# Reshaping a minibinder's interface with TerB

The target was the tellurite resistance protein TerB from Alphaproteobacteria, possibly a single domain of it, and the starting design was a helical minibinder of 90 residues. Every structure and binding effect described here was predicted by computer, not measured.

Target sequence: MSTISHQTALVYTMVIVSAADRNMTDSEILTIGEIVRTLPVFRDYDRDLLPTAAADCAAMLGQDEGLEAVLGLIQEALPERLRETAYALACDVAAADESLGQEELRLLEIIRHRLDINRLHAAAIEKGAAARYAHA

Starting design: SKKKKLRKRLEKKLKKLAKKIKKKLEEKGLSDEEIDEMVDEFIEEFRELIDELAEEDLWALLTYIMFEIMVDLDPRSRKKFRKFIKKLKQ

Computed backbone of the complex, before any changes:
Amino acid sequence: MSTISHQTALVYTMVIVSAADRNMTDSEILTIGEIVRTLPVFRDYDRDLLPTAAADCAAMLGQDEGLEAVLGLIQEALPERLRETAYALACDVAAADESLGQEELRLLEIIRHRLDINRLHAAAIEKGAAARYAHA
Amino acid sequence: SKKKKLRKRLEKKLKKLAKKIKKKLEEKGLSDEEIDEMVDEFIEEFRELIDELAEEDLWALLTYIMFEIMVDLDPRSRKKFRKFIKKLKQ
């Protein structure tokens, strides 16, 4: 049985949101790249793996029941203490695009439920992402 | 059509990737002829895939290219690409 690292699981979480409607934007790609370059959880992550990890996720999402398969891999690989981190990164990627599509909102809801994130904590995380990407 | 739009995006991103690869090889001091041959060979592999792959796999290929442009290339990028393509063709 193959498992993925917790860092790859975080990448998959972000790719799910950025791949909404199979239309990744340059801003979402740059946001994912900046997160991987800067956040402490990725300090020892080999960034050269990022293109392959993202493409593997995209390929799985293109299959029947692909979202369920990817979510299963994420759930198995993520320690409980990183579940809110994963949700926060998904929210950041969603917020990096100025307009939220219905598919992005649906995917965030699925991720929140699948990772069993407390509703008050999810609301705080969502508000934080909105605050960071607000326009003057 | 979605496939036509996706193919157009792939070609645009492939041009960007070619420029990045050329720049990296120039930094290593290779001759213009060596650079052109290596870049042409590498880019042709992508073009063959664009013609060969189904629409759903083209999306994965686009994802790969977009992230590859962003990431600083290292000498083993082609090895990782070939491994990824093997998976797609299965």
């Amino acid at each position: 049985m193959s498992t993925i690292s917790h860092q790859t699981a975080l990448v998959y979480t972000m790719v799910i949101v950025s791949a909404a409607d199979r239309n990744m934007t340059d801003s979402e790609i740059l946001t994912i790249g900046e997160i991987v370059r800067t956040l402490p959880v990725f300090r020892d992550y080999d960034r050269d793996l990022l293109p392959t990890a993202a493409a593997d996720c995209a390929a799985m999402l293109g299959q029947d029941e692909g979202l369920e398969a990817v979510l299963g891999l994420i759930q198995e690989a993520l320690p409980e203490r990183l579940r809110e981190t994963a949700y926060a990164l998904a929210c950041d990627v969603a917020a990096a695009d100025e307009s939220l599509g219905q598919e992005e909102l649906r995917l965030l809801e699925i991720i929140r439920h699948r990772l069993d994130i407390n509703r008050l904590h999810a609301a705080a995380i969502e508000k934080g992402a909105a605050a960071r990407y607000a326009h003057a | 059509s979605k496939k036509k739009k996706l193919r157009k995006r792939l070609e645009k991103k492939l041009k960007k990737l070619a420029k990045k690869i050329k720049k990296k090889l120039e930094e290593k001091g290779l001759s213009d002829e060596e650079i052109d041959e290596m870049v042409d060979e590498f880019i042709e592999e992508f073009r063959e895939l664009i013609d060969e792959l189904a629409e759903e796999d083209l999306w994965a290929l686009l994802t790969y290219i977009m992230f590859e442009i962003m990431v600083d290339l290292d000498p083993r990028s082609r090895k990782k690409f070939r491994k990824f393509i093997k998976k797609l063709k299965q």

The binder's third helix lay across a largely nonpolar patch of TerB, with Thr63, Tyr64, Met66, Phe67 and Met70 facing a surface that included target Ile29, Leu50, Pro51, Ala54 and Ala55. Polar contacts lined the edges: binder Arg9 hydrogen-bonded to target Asn23 and the Met24 backbone, while binder Lys13 and Lys87 formed salt bridges with target Asp26 and Asp56, respectively.

Each step was compared with the working design, the best one up to that point. All changes were made in the binder.

## Step 1: Ala60Gly, Glu68His, Asp72Ala and Lys80Arg

Ala60 rested on target Ala59 and Glu68 on target Pro51. Asp72 and Lys80 only brushed the region around target Asp48. Together the changes brought a large predicted loss, and the complex could not be modelled reliably. Glycine may have weakened the third helix, but no single change could be blamed.

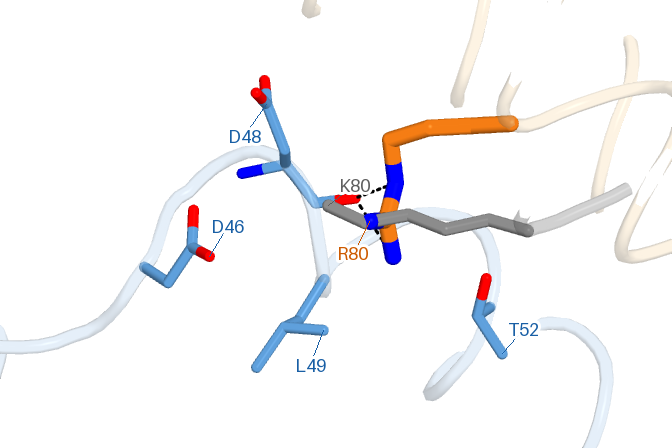
Lys80Arg near target Asp46, Asp48, Leu49 and Thr52, with the old side chain gray, the new one orange and target residues blue. These views use one predicted model apiece and draw its polar contacts as dashes; the text follows the consensus of the predictions, so the two can differ.

## Step 2: Phe67Leu

Phe67, on the third helix, nestled among target Ile29, Ile32, Leu50, Pro51 and Ala54. Predicted affinity decreased. Leucine no longer reached Ile32 or Ala54, although binder Met70 picked up target Leu30. The smaller side chain probably left this hydrophobic pocket underfilled.

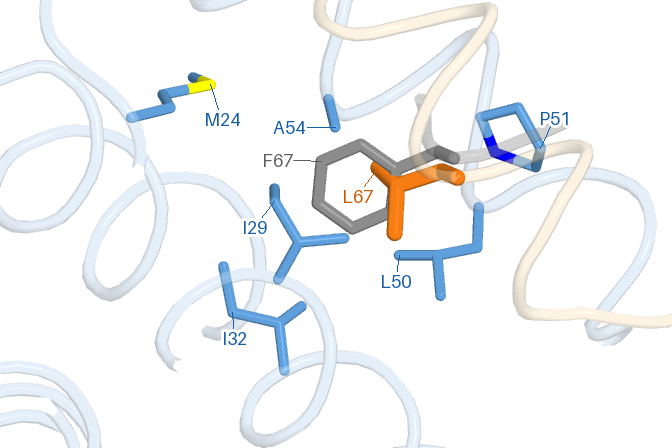
Phe67Leu among target Ile29, Ile32, Leu50, Pro51 and Ala54.

## Step 3: Ala60Leu, Thr63Ile, Phe67Glu and Asp72Asn

Ala60 touched target Ala59, Phe67 filled its pocket, and Thr63 sat against target Met24, Ala54, Ala55 and Ala58. Asp72 grazed target Asp48. The variant was a far poorer predicted binder, with no dependable placement. A charge in the pocket was a plausible cause, though crowding at positions 60 and 63 could have contributed.

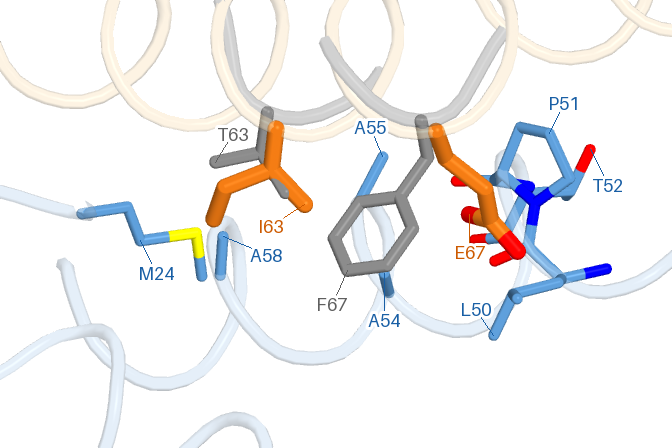
Phe67Glu and Thr63Ile laid onto the earlier design's pose, near target Met24, Leu50, Pro51 and Ala54.

## Step 4: Phe84Tyr

Phe84, on the fourth helix, leaned on target Ala55. The predicted effect was neutral. Tyrosine also reached target Thr52, while binder Trp59 lost touch with target Leu61. The added hydroxyl found no hydrogen-bond partner here, and the starting design stayed in place.

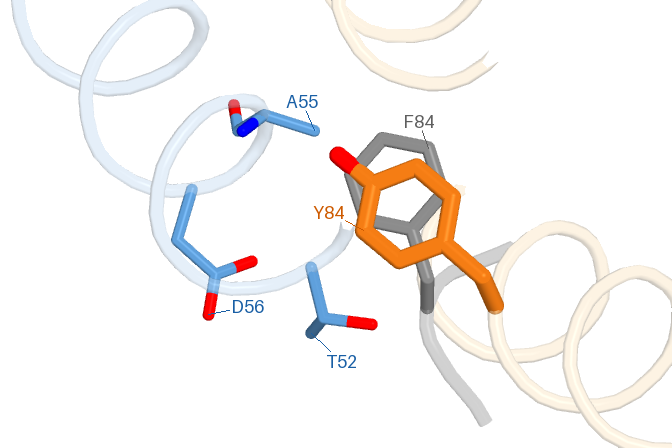
Phe84Tyr beside target Thr52, Ala55 and Asp56.

## Step 5: Asp74Ser

Asp74, in a binder loop, sat close to the like charge of target Asp48. Predicted affinity hardly moved. Serine replaced the repulsion with a hydrogen bond to Asp48, but such exposed bonds compete with water, which may explain why the change did not earn a place.

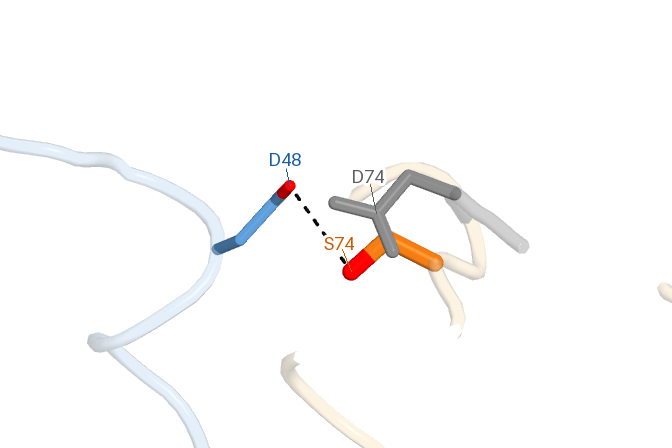
Asp74Ser next to target Asp48.

## Step 6: Tyr64Ser

Tyr64, on the third helix, covered target Pro51, Thr52 and Ala55. The predicted loss was large, and no trustworthy binding arrangement emerged. Serine was probably too small and polar to cover this shallow surface.

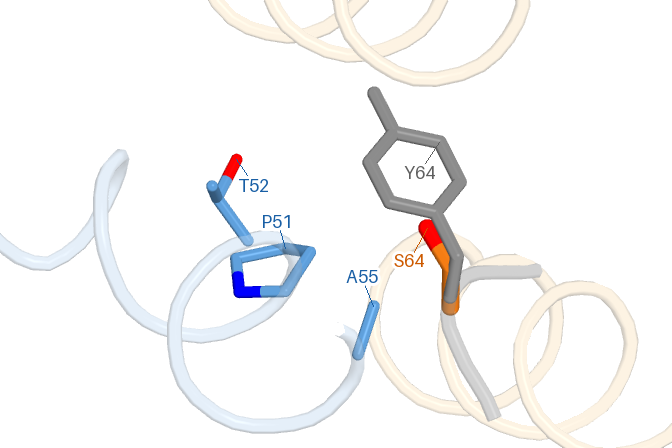
Tyr64Ser facing target Pro51, Thr52 and Ala55.

## Step 7: Phe67Glu

This change, part of step 3, was now made alone at the ring between target Ile29 and Leu50. Predicted affinity decreased sharply, and the binder's position became uncertain. Burying a carboxylate among hydrocarbon side chains costs it its surrounding water, which likely explains why this change was enough to disrupt the modelled complex.

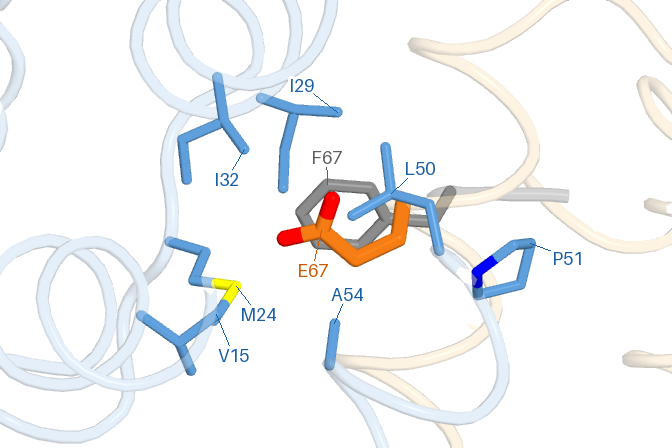
Phe67Glu laid onto the earlier design's pose, amid target Ile29, Ile32, Leu50 and Ala54.

## Step 8: Ala60Leu, Tyr64His, Lys80Arg and Phe84Asp

Ala60 met target Ala59, Tyr64 and Phe84 both rested on target Ala55, and Lys80 lay at the fringe. The result was far inferior by the score and could not be placed with confidence. Making both aromatic positions more polar may have stripped the cover from Ala55, though the individual effects were not separable.

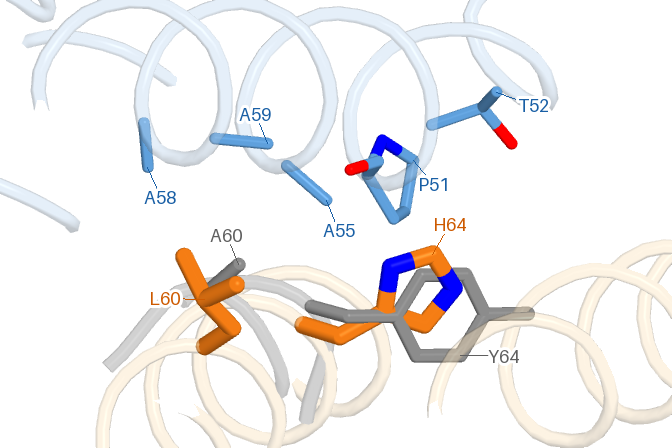
Tyr64His and Ala60Leu opposite target Pro51, Thr52, Ala55, Ala58 and Ala59.

## Step 9: Tyr64Leu, Glu68Ala, Asp74Ser and Phe84Tyr

Tyr64 and Glu68 shared target Pro51, Asp74 faced target Asp48, and Phe84 touched target Ala55. The combination gave a predicted gain and became the working design.

Leu64 kept the tyrosine's contacts with target Pro51, Thr52 and Ala55, while Ala68 only skimmed Pro51. Ser74 hydrogen-bonded to target Asp48, and Tyr84 now did so to target Asp56 and the Ala55 backbone. Since the changes at 74 and 84 had each been neutral alone, the benefit presumably came from those at 64 or 68, or from the combination.

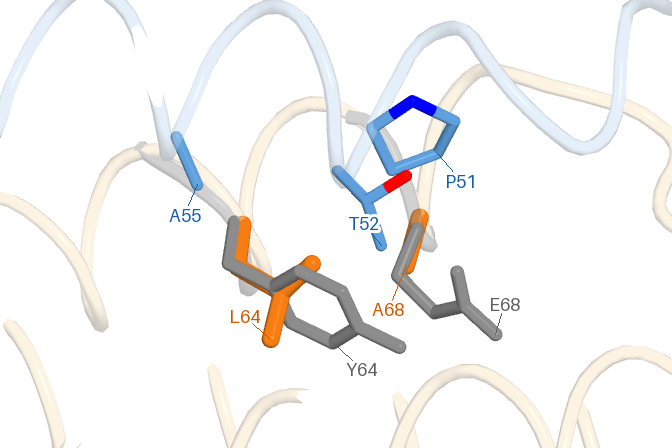
Tyr64Leu and Glu68Ala against target Pro51, Thr52 and Ala55.

## Step 10: Ser77Val

Ser77, on the fourth helix, hydrogen-bonded to target Asp48. There was no clear predicted gain or loss, and the change was not kept. Valine simply rested against Asp48, and binder Ser74 also lost a hydrogen bond to that residue, suggesting that these bonds contributed little.

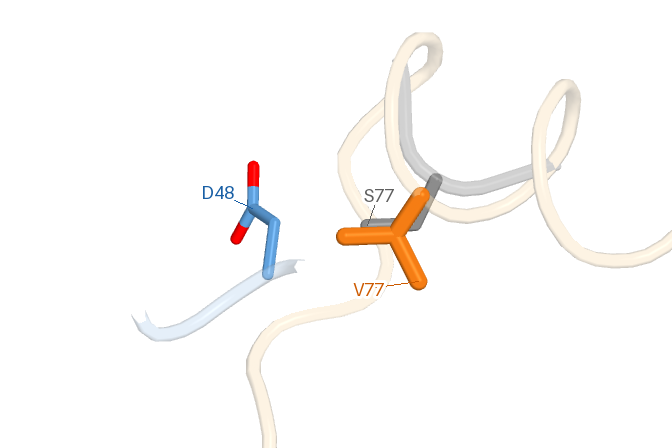
Ser77Val beside target Asp48.

## Step 11: Phe46Leu

Phe46, on the binder's second helix, had no lasting contact with TerB. Predicted affinity increased, and the change joined the working design. Leucine made no steady contact either, but binder Glu55 gained a salt bridge to target Arg22, while binder Lys80 lost one to target Asp46. The binder's helices may have settled differently, though the contacts offered no clear explanation.

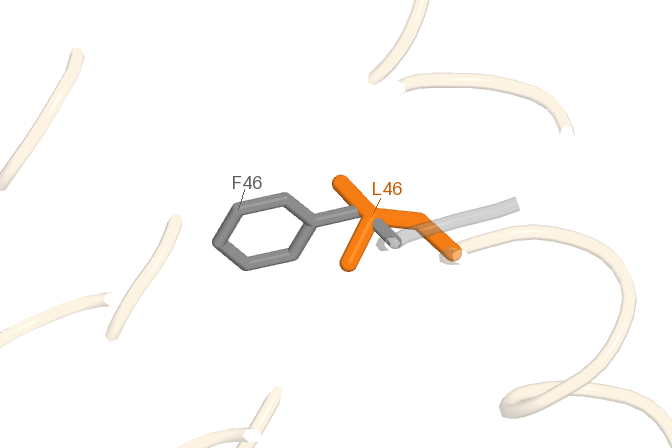
Phe46Leu, with no target residue close enough to be drawn.

## Step 12: Phe67Trp

Phe67 still occupied the pocket bounded by target Ile29, Ile32, Leu50, Pro51 and Ala54. The predicted effect was negative. Tryptophan kept those contacts and added target Gly33, and binder Glu56 reached target Ala59 and Gln63. However, binder Arg9 lost its hydrogen bond to the target Met24 backbone, and binder Thr63 left target Ala58. The larger ring probably pushed the binder out of its best fit.

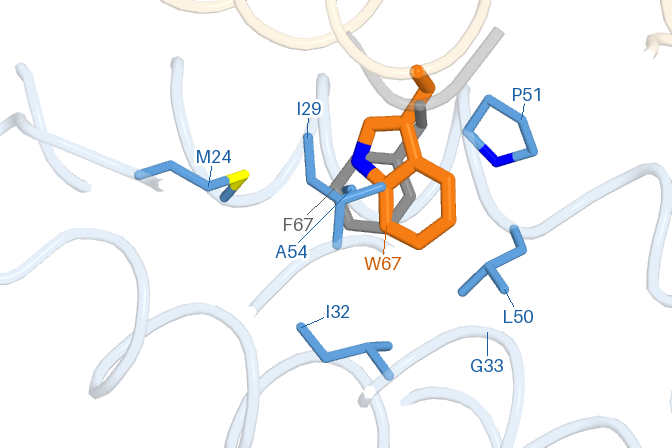
Phe67Trp among target Ile29, Ile32, Gly33, Leu50, Pro51 and Ala54.

## Step 13: Leu64Asp

Leu64 lay over target Pro51, Thr52 and Ala55. The variant was a much poorer predicted binder, without a well-defined pose. Serine had fared similarly, whereas tyrosine and leucine were accommodated, so this position appeared to need a sizeable hydrophobic surface.

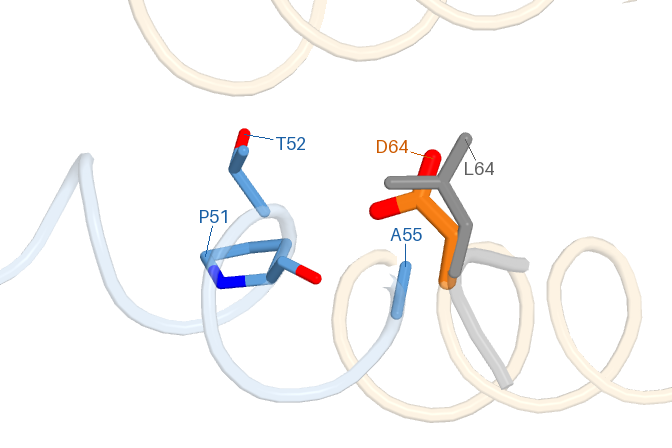
Leu64Asp facing target Pro51, Thr52 and Ala55.

## Step 14: Lys16Glu

In the working design, Lys16 on the first helix formed a salt bridge with target Asp26. The charge reversal was superior by the score and was carried forward. Glutamate made no steady target contact, while binder Met70 gained target Gly33. These contacts did not readily explain the gain, although easing repulsion within the lysine-rich helix could have helped.

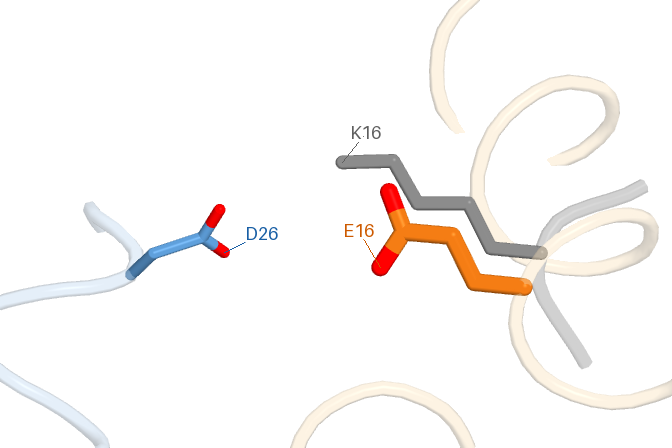
Lys16Glu near target Asp26.

## Step 15: Lys13Gln, Met66Leu, Met70Phe and Val71Leu

Lys13 paired with target Asp26, Met66 touched target Ile29, Met70 spanned target Ile29, Leu30 and Gly33, and Val71 met target Pro51. The outcome was a predicted loss. Gln13 gave up the salt bridge, while Leu66 kept Ile29. Phe70 shifted to Asp26 and Ile29, and Leu71 to target Gly33 and Leu50. Either the missing charge pair or the rearranged packing might have been responsible.

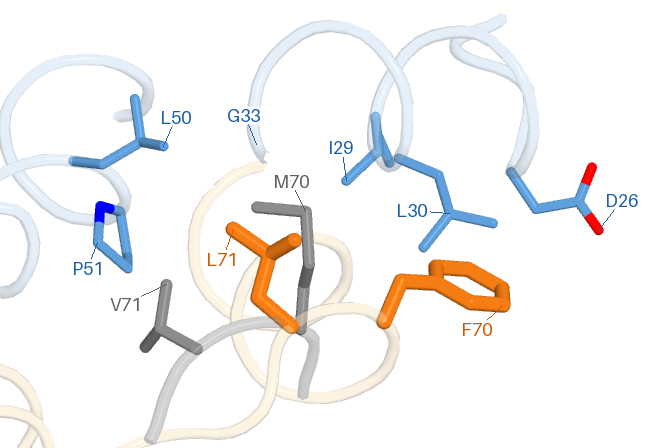
Met70Phe and Val71Leu near target Asp26, Ile29, Leu30, Gly33, Leu50 and Pro51.

## Step 16: Arg76Glu

Arg76, on the fourth helix, formed salt bridges with target Asp46 and Asp48. Predicted affinity was essentially unchanged, and arginine stayed. Glutamate merely lay against Asp48, but binder Lys80 took up a salt bridge to Asp46, perhaps compensating.

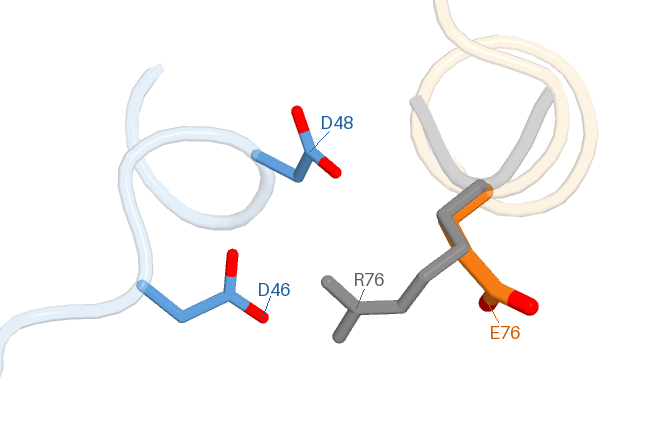
Arg76Glu beside target Asp46 and Asp48.

## Step 17: Trp59Gly, Thr63Ile, Phe67Val and Ala68Val

Along the third helix, Trp59 rested on target Arg22, Thr63 on target Met24 and nearby alanines, and Phe67 in its pocket, while Ala68 grazed target Pro51. The predicted effect was strongly negative, leaving no credible model of the complex. Valine may have underfilled the pocket, and glycine and branched side chains may have strained the helix.

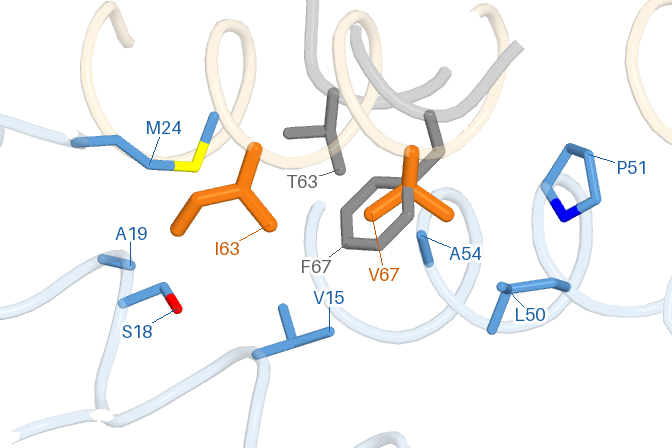
Phe67Val and Thr63Ile near target Ala19, Met24, Leu50, Pro51 and Ala54.

## Step 18: Ser77Val

The change from step 10 was repeated in the updated working design, where Ser77 made only glancing contact with target Asp48. The variant was an equivalent predicted binder and was set aside. Val77 and binder Arg76 both settled against Asp48, apparently to little effect.

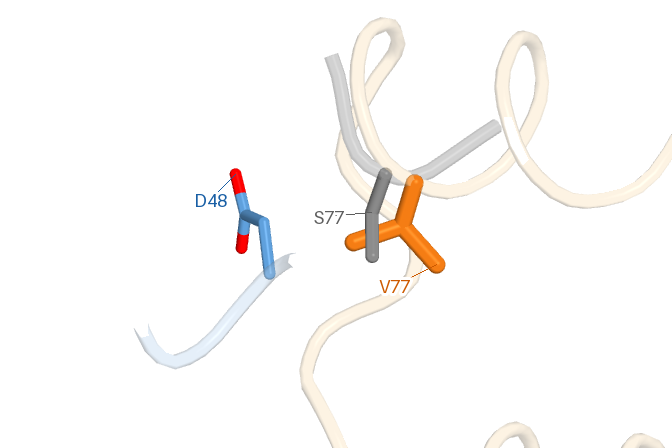
Ser77Val alongside target Asp48.

## Step 19: Trp59Gly

Trp59 lay against target Arg22 and was now changed alone. The predicted effect was negligible, so tryptophan remained. Glycine scarcely reached target Arg22 and Ala58, and binder Glu55 lost its salt bridge to Arg22. This edge therefore seemed to contribute little, and the loss in step 17 probably required the other changes.

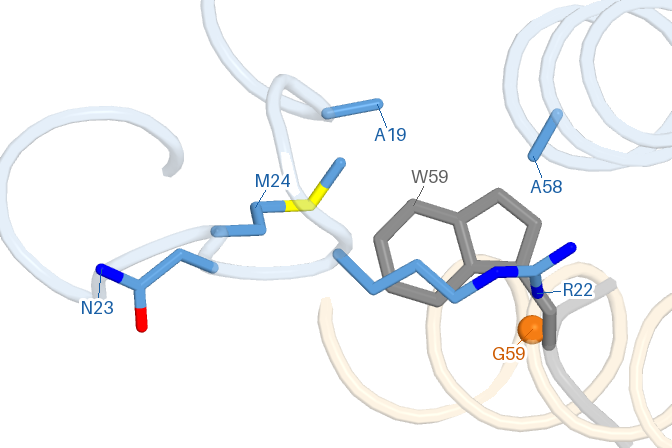
Trp59Gly near target Ala19, Arg22, Met24 and Ala58.

## The resulting design

The best design came from step 14 and carried Lys16Glu, Phe46Leu, Tyr64Leu, Glu68Ala, Asp74Ser and Phe84Tyr. It was a far better predicted binder than the start, with a confidently modelled interface.

Final design: SKKKKLRKRLEKKLKELAKKIKKKLEEKGLSDEEIDEMVDEFIEELRELIDELAEEDLWALLTLIMFAIMVDLSPRSRKKFRKYIKKLKQ

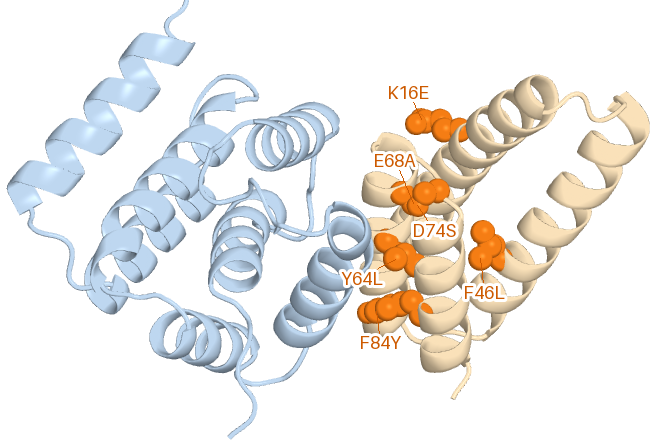
The final complex, with TerB pale blue, the binder pale orange and side chains that differ from the start as orange spheres.

## What the predictions favored against TerB

Binder positions 64 and 67 carried the interface most clearly. At 67, the pocket by target Ile29, Ile32 and Leu50 favored phenylalanine over both smaller leucine and larger tryptophan. At 64, leucine or tyrosine suited target Pro51, Thr52 and Ala55. Binder Ala60, Thr63, Met66, Met70 and Val71 completed the packing, but were altered only in groups, so their individual needs remained uncertain.

The rim was more forgiving. Binder Tyr84 offered a ring for target Ala55 and a hydroxyl for target Asp56, and binder Ser74 suited target Asp48, though neither helped alone. Single changes at binder positions 59, 76 and 77 mattered little, while gains came from positions 16 and 46, whose new side chains made no steady target contact.

Overall, the predictions favored a snug hydrophobic center with polar partners around it. They argued most strongly against an acidic side chain at 64 or 67, or a small polar one at 64.